Interviewer: What chemical problem does this site pose?

Designer: The target, the calponin-homology domain of Arabidopsis fimbrin-3, mixes arginines and lysines with exposed tryptophans, so our antibody Fv must accommodate charge and greasy surface side by side. Every structure and binding effect here is computed, not measured.

Interviewer: The target reads: DMTDSEIISWANRKVRIMGRKSQIESFKDKSLSSGLFFLDLLWAVEPRVVNWNLVTKGESDDEKRLNATYIVSVARKLGCSVFLLPEDIVEVNQKMILILTASIMYWSL

The starting Fv reads: VH: QVQLVESGGGLVQPGGSLRLSCAASGFTISSVHMSWVRQAPGKGLEWVSAISDHRGLTYYADSVKGRFTISRDNSKNTLYLQMNSLRAEDTAVYYCARPDEETDYANAFGVWGQGTLVTVSS VL: QSALTQPASVSGSPGQSITISCTGTSSDVSDYATVSWYQQHPGKAPKLMIYGDDDRPSGVSNRFSGSKSGNTASLTISGLQAGDEADYYCSSLAMQTNQQVFGTGTKVEIK

The two are predicted to dock like this:
């Protein structure tokens, strides 16, 4: 029953309340390709699952793929999504971005 | 009116225990991140512990891990800090604090109580 | 967890501007981690002056401004007044540990 806007607002607030400035405007937000927003979000809901030494700046294609691969690994540990692929993040696949965001939200409730 | 009131401070011997309370009014305590911050006489602010909103995740400064436990009782709208194995360096005014309703940052403590003094001395 | 580094004191004359620095590691103070600033008068609870690096809560004078560059955040007080004499603390959230950390504190003196 939640709208996309409500899910985005939840995610942005969760990241912000943990002292981070990253945010998204939509599930098409090109900044998502770096993986940094999702790593902030995963860290915000469960800080123990993100090792920041493994996180890249997300600027080059190789860095983006590394972050995306790490996000998939963390999401699987939490049981948030079993159908997520790194390219879904790097290419900002709107449907998969929505599913991942909502999965993290419901896991954290 | 949002308000925080600490209580339970006092004089205790080293190795002793004490439980601090922070009564909250004007909001539901489980809806926000809550923190304990202390200040030794003549010294600076030191963050002690926090409990997150709905999930109730707890966090501790290294100096108190294993000795202090943060908790809340939602039915009484009250935050607690159980302090065990107290040491002289735990002597301080203890504040409970929360984010301002309008800022949304858990690390931006806009609402503070008045503080309660804990003295650990023989 | 180490405190953020602040100068022990800063002084200025009435009407002047001063700046207080707050330096941490890249995990404590960075482009993406926010810093807050507090003012504390003797015997009082701290008062939030700046959040999110550069935002002011309602009721805080625009004489107070915040900024951040690299691993250093700064609080600037312009138009110094006698009421600005107080201790000032920065704080941030340490990313890897989820521990809040306060700065060492700075006493502001009006001369």

Numbering is sequential along each chain. H: and L: mark the antibody's heavy and light chains; unprefixed residues are the target's.

H:A106 pairs backbones with I17, L:M95 lies against R20, W43 and W52, and L:Q96 against W52. What affinity change is expected for H:A106N/L:M95E/L:Q96L?

Designer: A large decrease. No reliable binding pose emerges, so the contacts cannot tell us which mutation is responsible. The starting design remains the incumbent, our best so far.

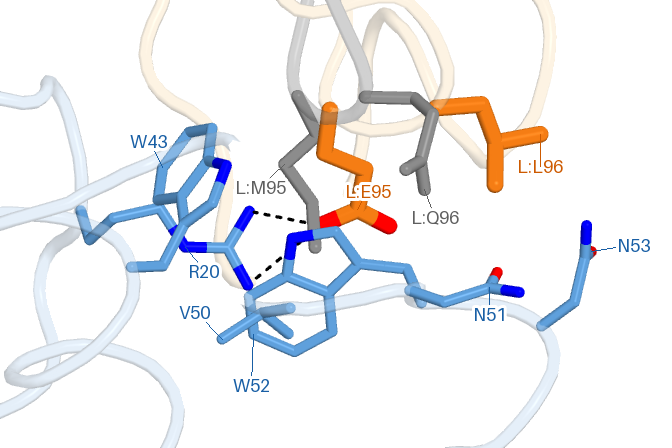
L:M95E and L:Q96L near R20, W43 and W52, with old side chains gray, new ones orange and target residues blue. In every panel, a dashed line is a polar contact in that particular model; only those that persist from model to model count as bonds in the text.

Interviewer: H:S31 grazes R13, and L:L93 rests on M18 and W43. Would H:S31D/L:L93N hurt binding?

Designer: Yes, it's predicted to hurt. The aspartate gains nothing, the asparagine only brushes M18 and W43, and L:Q96 loses its packing on W52. A polar amide probably suits that greasy patch poorly.

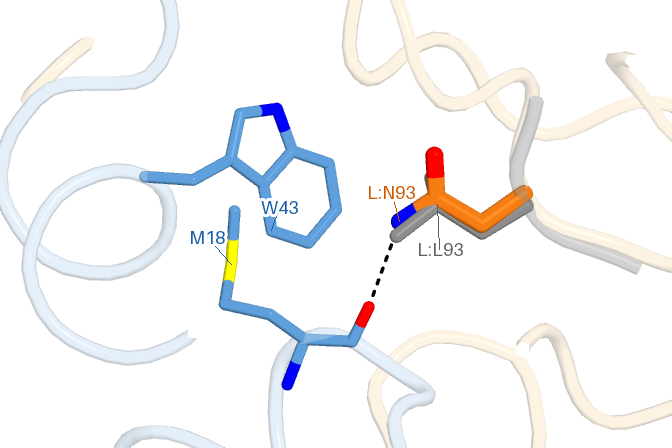
L:L93N beside M18 and W43.

Interviewer: L:S30 skims R20, L:M95 contacts R20 and both tryptophans, and L:N98 meets W43 and P47. What happens with L:S30D/L:M95K/L:N98M?

Designer: Predicted affinity rises, making this the incumbent. L:D30 forms a salt bridge with R20, and L:M98 adds M18 to its contacts. L:K95 still lies along the tryptophans, though near R20's like charge. The new bridge and packing plausibly outweigh that repulsion and a lost H:D53 bridge to K14.

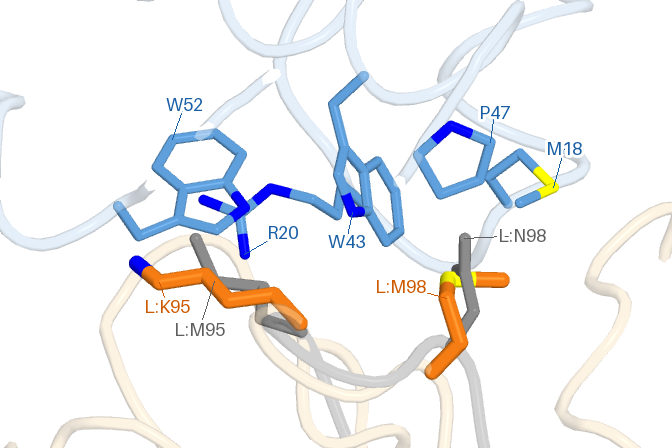
L:M95K and L:N98M among M18, R20, W43, P47 and W52.

Interviewer: H:D104 now leans on R16, while H:Y105 hydrogen-bonds to R16 and covers G19. Could H:D104E/H:Y105E cost some grip?

Designer: No, the modelled grip tightens, and both mutations carry forward. H:E104 only brushes R13 and I17, but H:E105 and the unchanged L:D55 both form salt bridges with R16. Flanking that arginine with carboxylates is the likely gain.

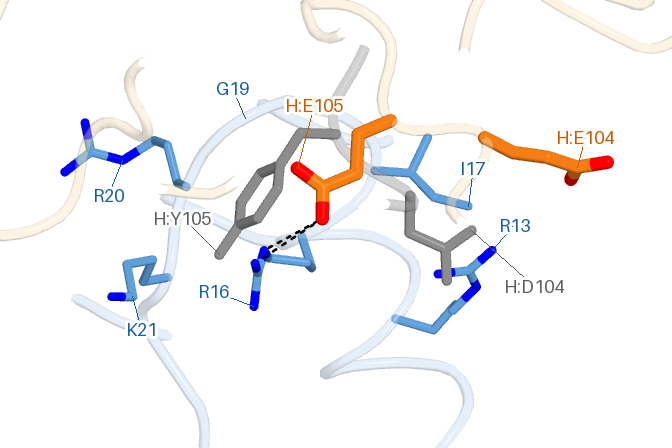
H:D104E and H:Y105E near R13, R16 and I17.

Interviewer: H:E102 grazes R13 and H:N107 grazes G19. L:Y32 pairs backbones with K21 and touches S22; L:K95 lies on the tryptophans. What change is expected for H:E102Y/H:N107S/L:Y32T/L:K95I?

Designer: A large decrease. The heavy-chain replacements make little contact. L:T32 and L:I95 both press on R20, which loses its bridge to L:D30. That loss may outweigh removing the lysine's repulsion.

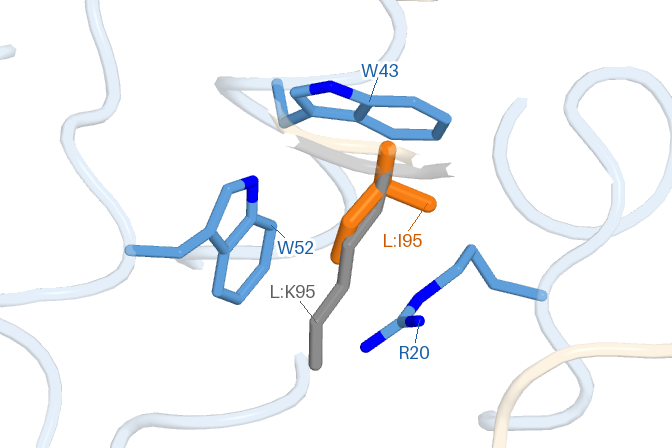
L:K95I beside R20, W43 and W52.

Interviewer: H:T58's backbone hydrogen-bonds to R48, and H:E105 pairs with R16. Would H:T58Q/H:E105L hurt?

Designer: Yes, binding should weaken. H:Q58 loses steady contact. Leucine still rests on R16 but cannot balance its charge, and L:D55's bridge goes too, suggesting the two bridges are coupled.

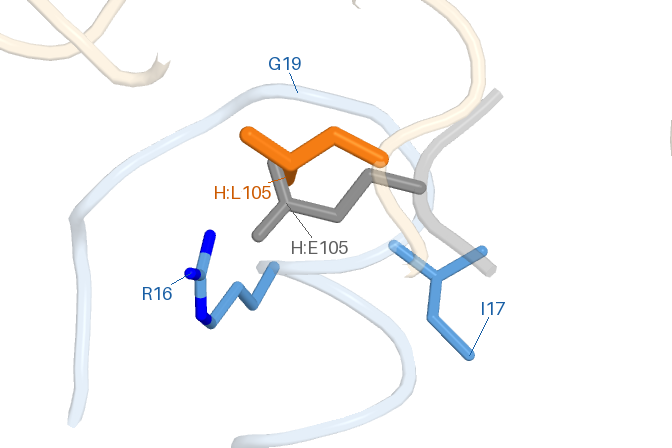
H:E105L near R16, I17 and G19.

Interviewer: Besides H:E105, framework residue L:Y51 just reaches R16, while L:M98 covers M18, W43 and P47. What happens with H:E105T/L:Y51F/L:M98D?

Designer: Computed affinity falls. H:T105 bonds to R16's backbone, L:F51 remains peripheral, and L:D98 hydrogen-bonds to W43 but leaves M18. These bonds apparently cannot replace both R16 bridges and the methionine's packing.

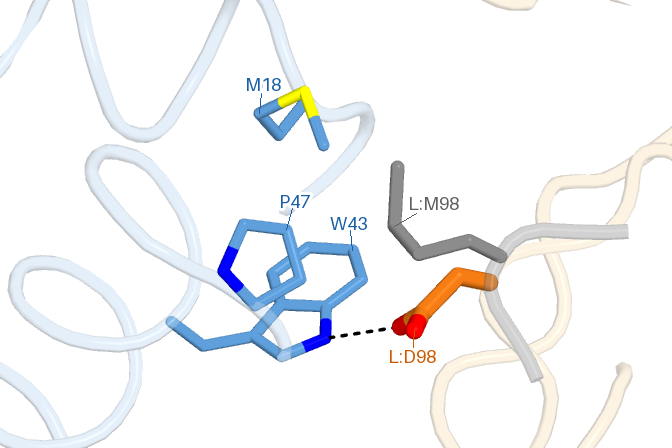
L:M98D beside M18, W43 and P47.

Interviewer: H:R55 bonds to V45's backbone and pairs with E46; L:D30 pairs with R20. Could H:R55L/L:D30E cost some grip?

Designer: No, the predicted grip stays about the same, so the incumbent stands. L:E30 keeps the R20 bridge. Leucine gives up both polar contacts, so either they matter little or new contacts, such as H:L57 against R48, compensate.

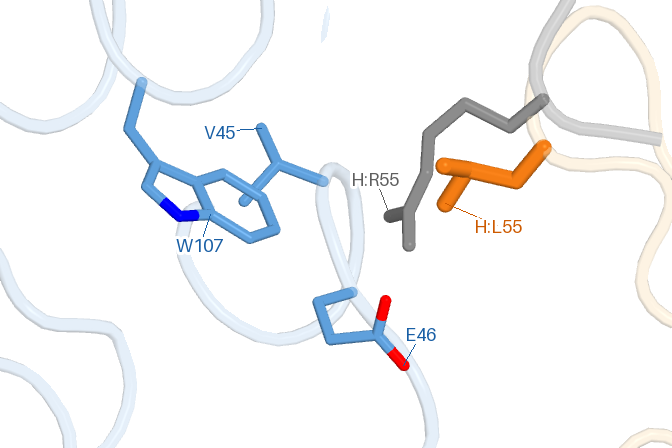
H:R55L near V45, E46 and W107.

Interviewer: Take H:R55 at E46, H:T58 at R48, L:Y32 at K21 and S22, and L:K95 on the tryptophans. What is expected for H:R55Y/H:T58F/L:Y32T/L:K95S?

Designer: A large decrease in affinity. H:Y55 only brushes W107 and H:F58 has no steady contact, though L:S95 retains the tryptophans. Again L:T32 sits on R20 and the L:D30 bridge disappears. That makes the threonine a suspect, though it never changes alone.

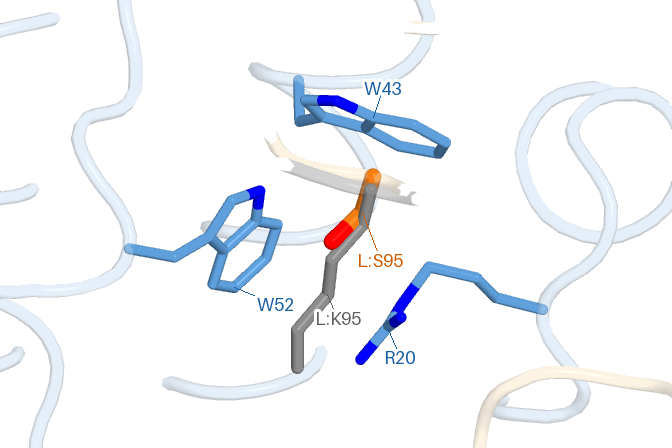
L:K95S beside R20, W43 and W52.

Interviewer: L:D31 skims K21, and L:A33 skims G19 and R20. With H:R55 and L:Y32 placed as before, would H:R55K/L:D31Y/L:Y32E/L:A33T hurt?

Designer: Yes, it's predicted to. H:K55 keeps V45 but loses E46, L:Y31 stays peripheral, and L:T33 gains a hydrogen bond to R20. L:E32 bonds to S22's backbone but approaches D40, and that repulsion may contribute to the decline.

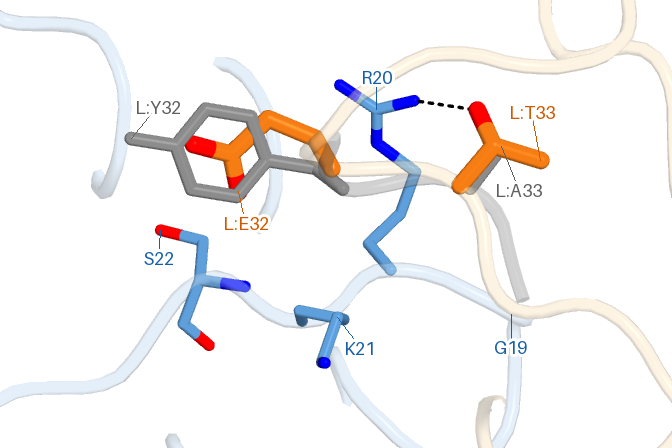
L:Y32E and L:A33T along G19, R20, K21 and S22.

Interviewer: H:Y59 grazes P47 and R48, H:E105 pairs with R16, and L:Q96 lies on W52. What happens with H:Y59W/H:E105Y/L:Q96Y?

Designer: Modelled affinity falls sharply. The larger rings at H:59 and L:96 find no new partners. Tyrosine at H:105 covers R16 and G19, but both R16 bridges vanish, probably an important part of the loss.

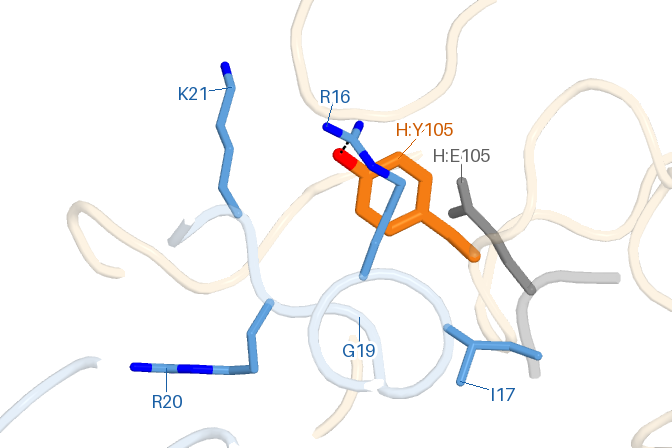
H:E105Y near R16, I17 and G19.

Interviewer: H:L57 just reaches E46, and L:G52 just reaches R16 and K21. L:Y32 meets K21 and S22, and L:D55 pairs with R16. Could H:L57I/L:Y32F/L:G52K/L:D55A cost some grip?

Designer: Yes, the predicted grip loosens greatly. H:I57 loses contact, while L:F32 keeps the tyrosine's contacts and adds L36. The likelier damage is at R16, which loses its bridges to both L:D55 and H:E105 and faces the positive L:K52.

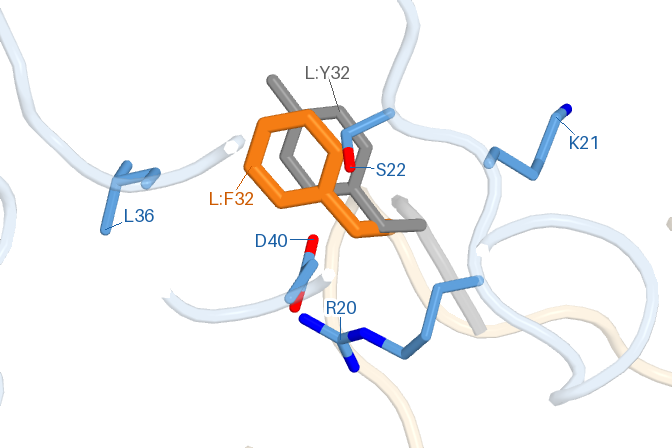
L:Y32F near K21, S22, L36 and D40.

Interviewer: H:H54 grazes S108, H:T103's backbone bonds to R13, L:D31 skims K21, and L:L93 rests on W43. What change is expected for H:H54G/H:T103N/L:D31E/L:L93F?

Designer: A decrease. Both heavy-chain positions lose contact, and L:E31 adds nothing. L:F93 keeps W43, but L:M98 loses M18 and W43, perhaps displaced by the bulkier ring.

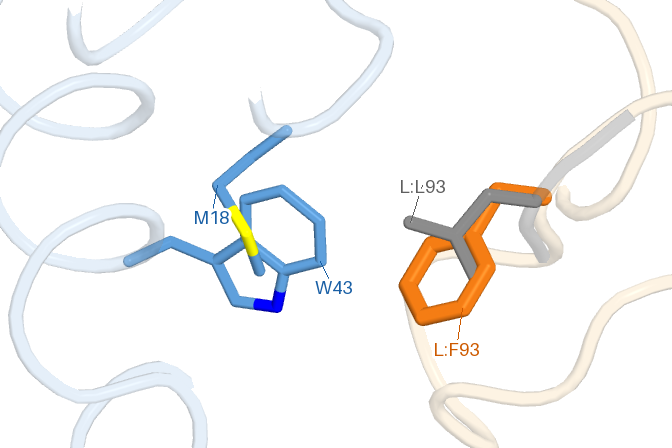
L:L93F beside M18 and W43.

Interviewer: H:L57 grazes E46, H:N107 grazes G19, L:A33 skims G19 and R20, and L:P57 has no steady contact. Would H:L57R/H:N107F/L:A33T/L:P57L hurt?

Designer: No, it should help, and this becomes the incumbent. H:R57 forms a salt bridge with E46, L:T33 hydrogen-bonds to R20, and packing on W107, I17 and M18 grows. H:F107 and L:L57 make no steady contact. The new polar pairs plausibly help, though L:A33T also appears in a weaker design.

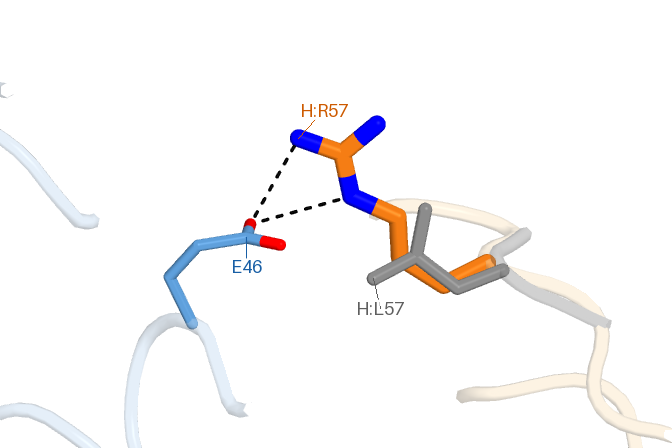
H:L57R beside E46.

Interviewer: Which design is best overall?

Designer: That one, predicted to bind far better than the start, with a confidently modelled interface. It carries H:L57R/H:D104E/H:Y105E/H:N107F and L:S30D/L:A33T/L:P57L/L:M95K/L:N98M, and reads: VH: QVQLVESGGGLVQPGGSLRLSCAASGFTISSVHMSWVRQAPGKGLEWVSAISDHRGRTYYADSVKGRFTISRDNSKNTLYLQMNSLRAEDTAVYYCARPDEETEEAFAFGVWGQGTLVTVSS VL: QSALTQPASVSGSPGQSITISCTGTSSDVDDYTTVSWYQQHPGKAPKLMIYGDDDRLSGVSNRFSGSKSGNTASLTISGLQAGDEADYYCSSLAKQTMQQVFGTGTKVEIK

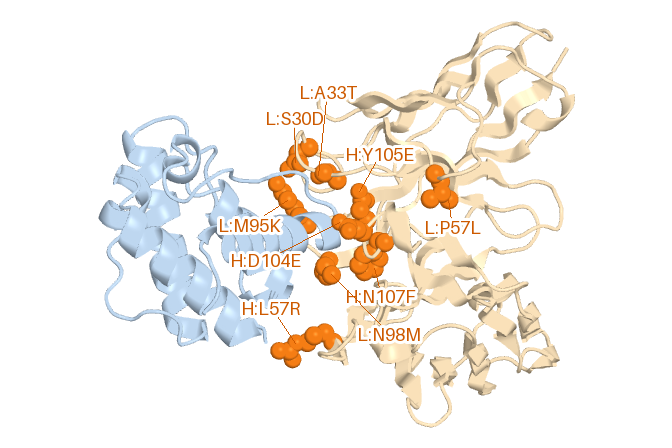
The whole final complex, target pale blue and binder pale orange, with side chains that differ from the start as orange spheres.

Interviewer: What does this target want from a binder?

Designer: The predictions favor carboxylates facing its basic residues: H:E105 and L:D55 at R16, an acid at L:30 for R20, H:E104 at R13 and L:D53 at K21. Arginine at H:57 suits E46. The patch around M18 and W43 favors flexible hydrophobic side chains, L:L93 and L:M98, with L:K95 and L:Q96 against W52. Keep the backbone pairing of H:A106, L:T34 and L:Y32 with I17, G19 and K21.

Avoid removing acids or adding positive charge near R16, threonine or glutamate at L:32, and polar residues at L:93 or L:98. Since mutations always come in groups, each single-position preference remains an inference.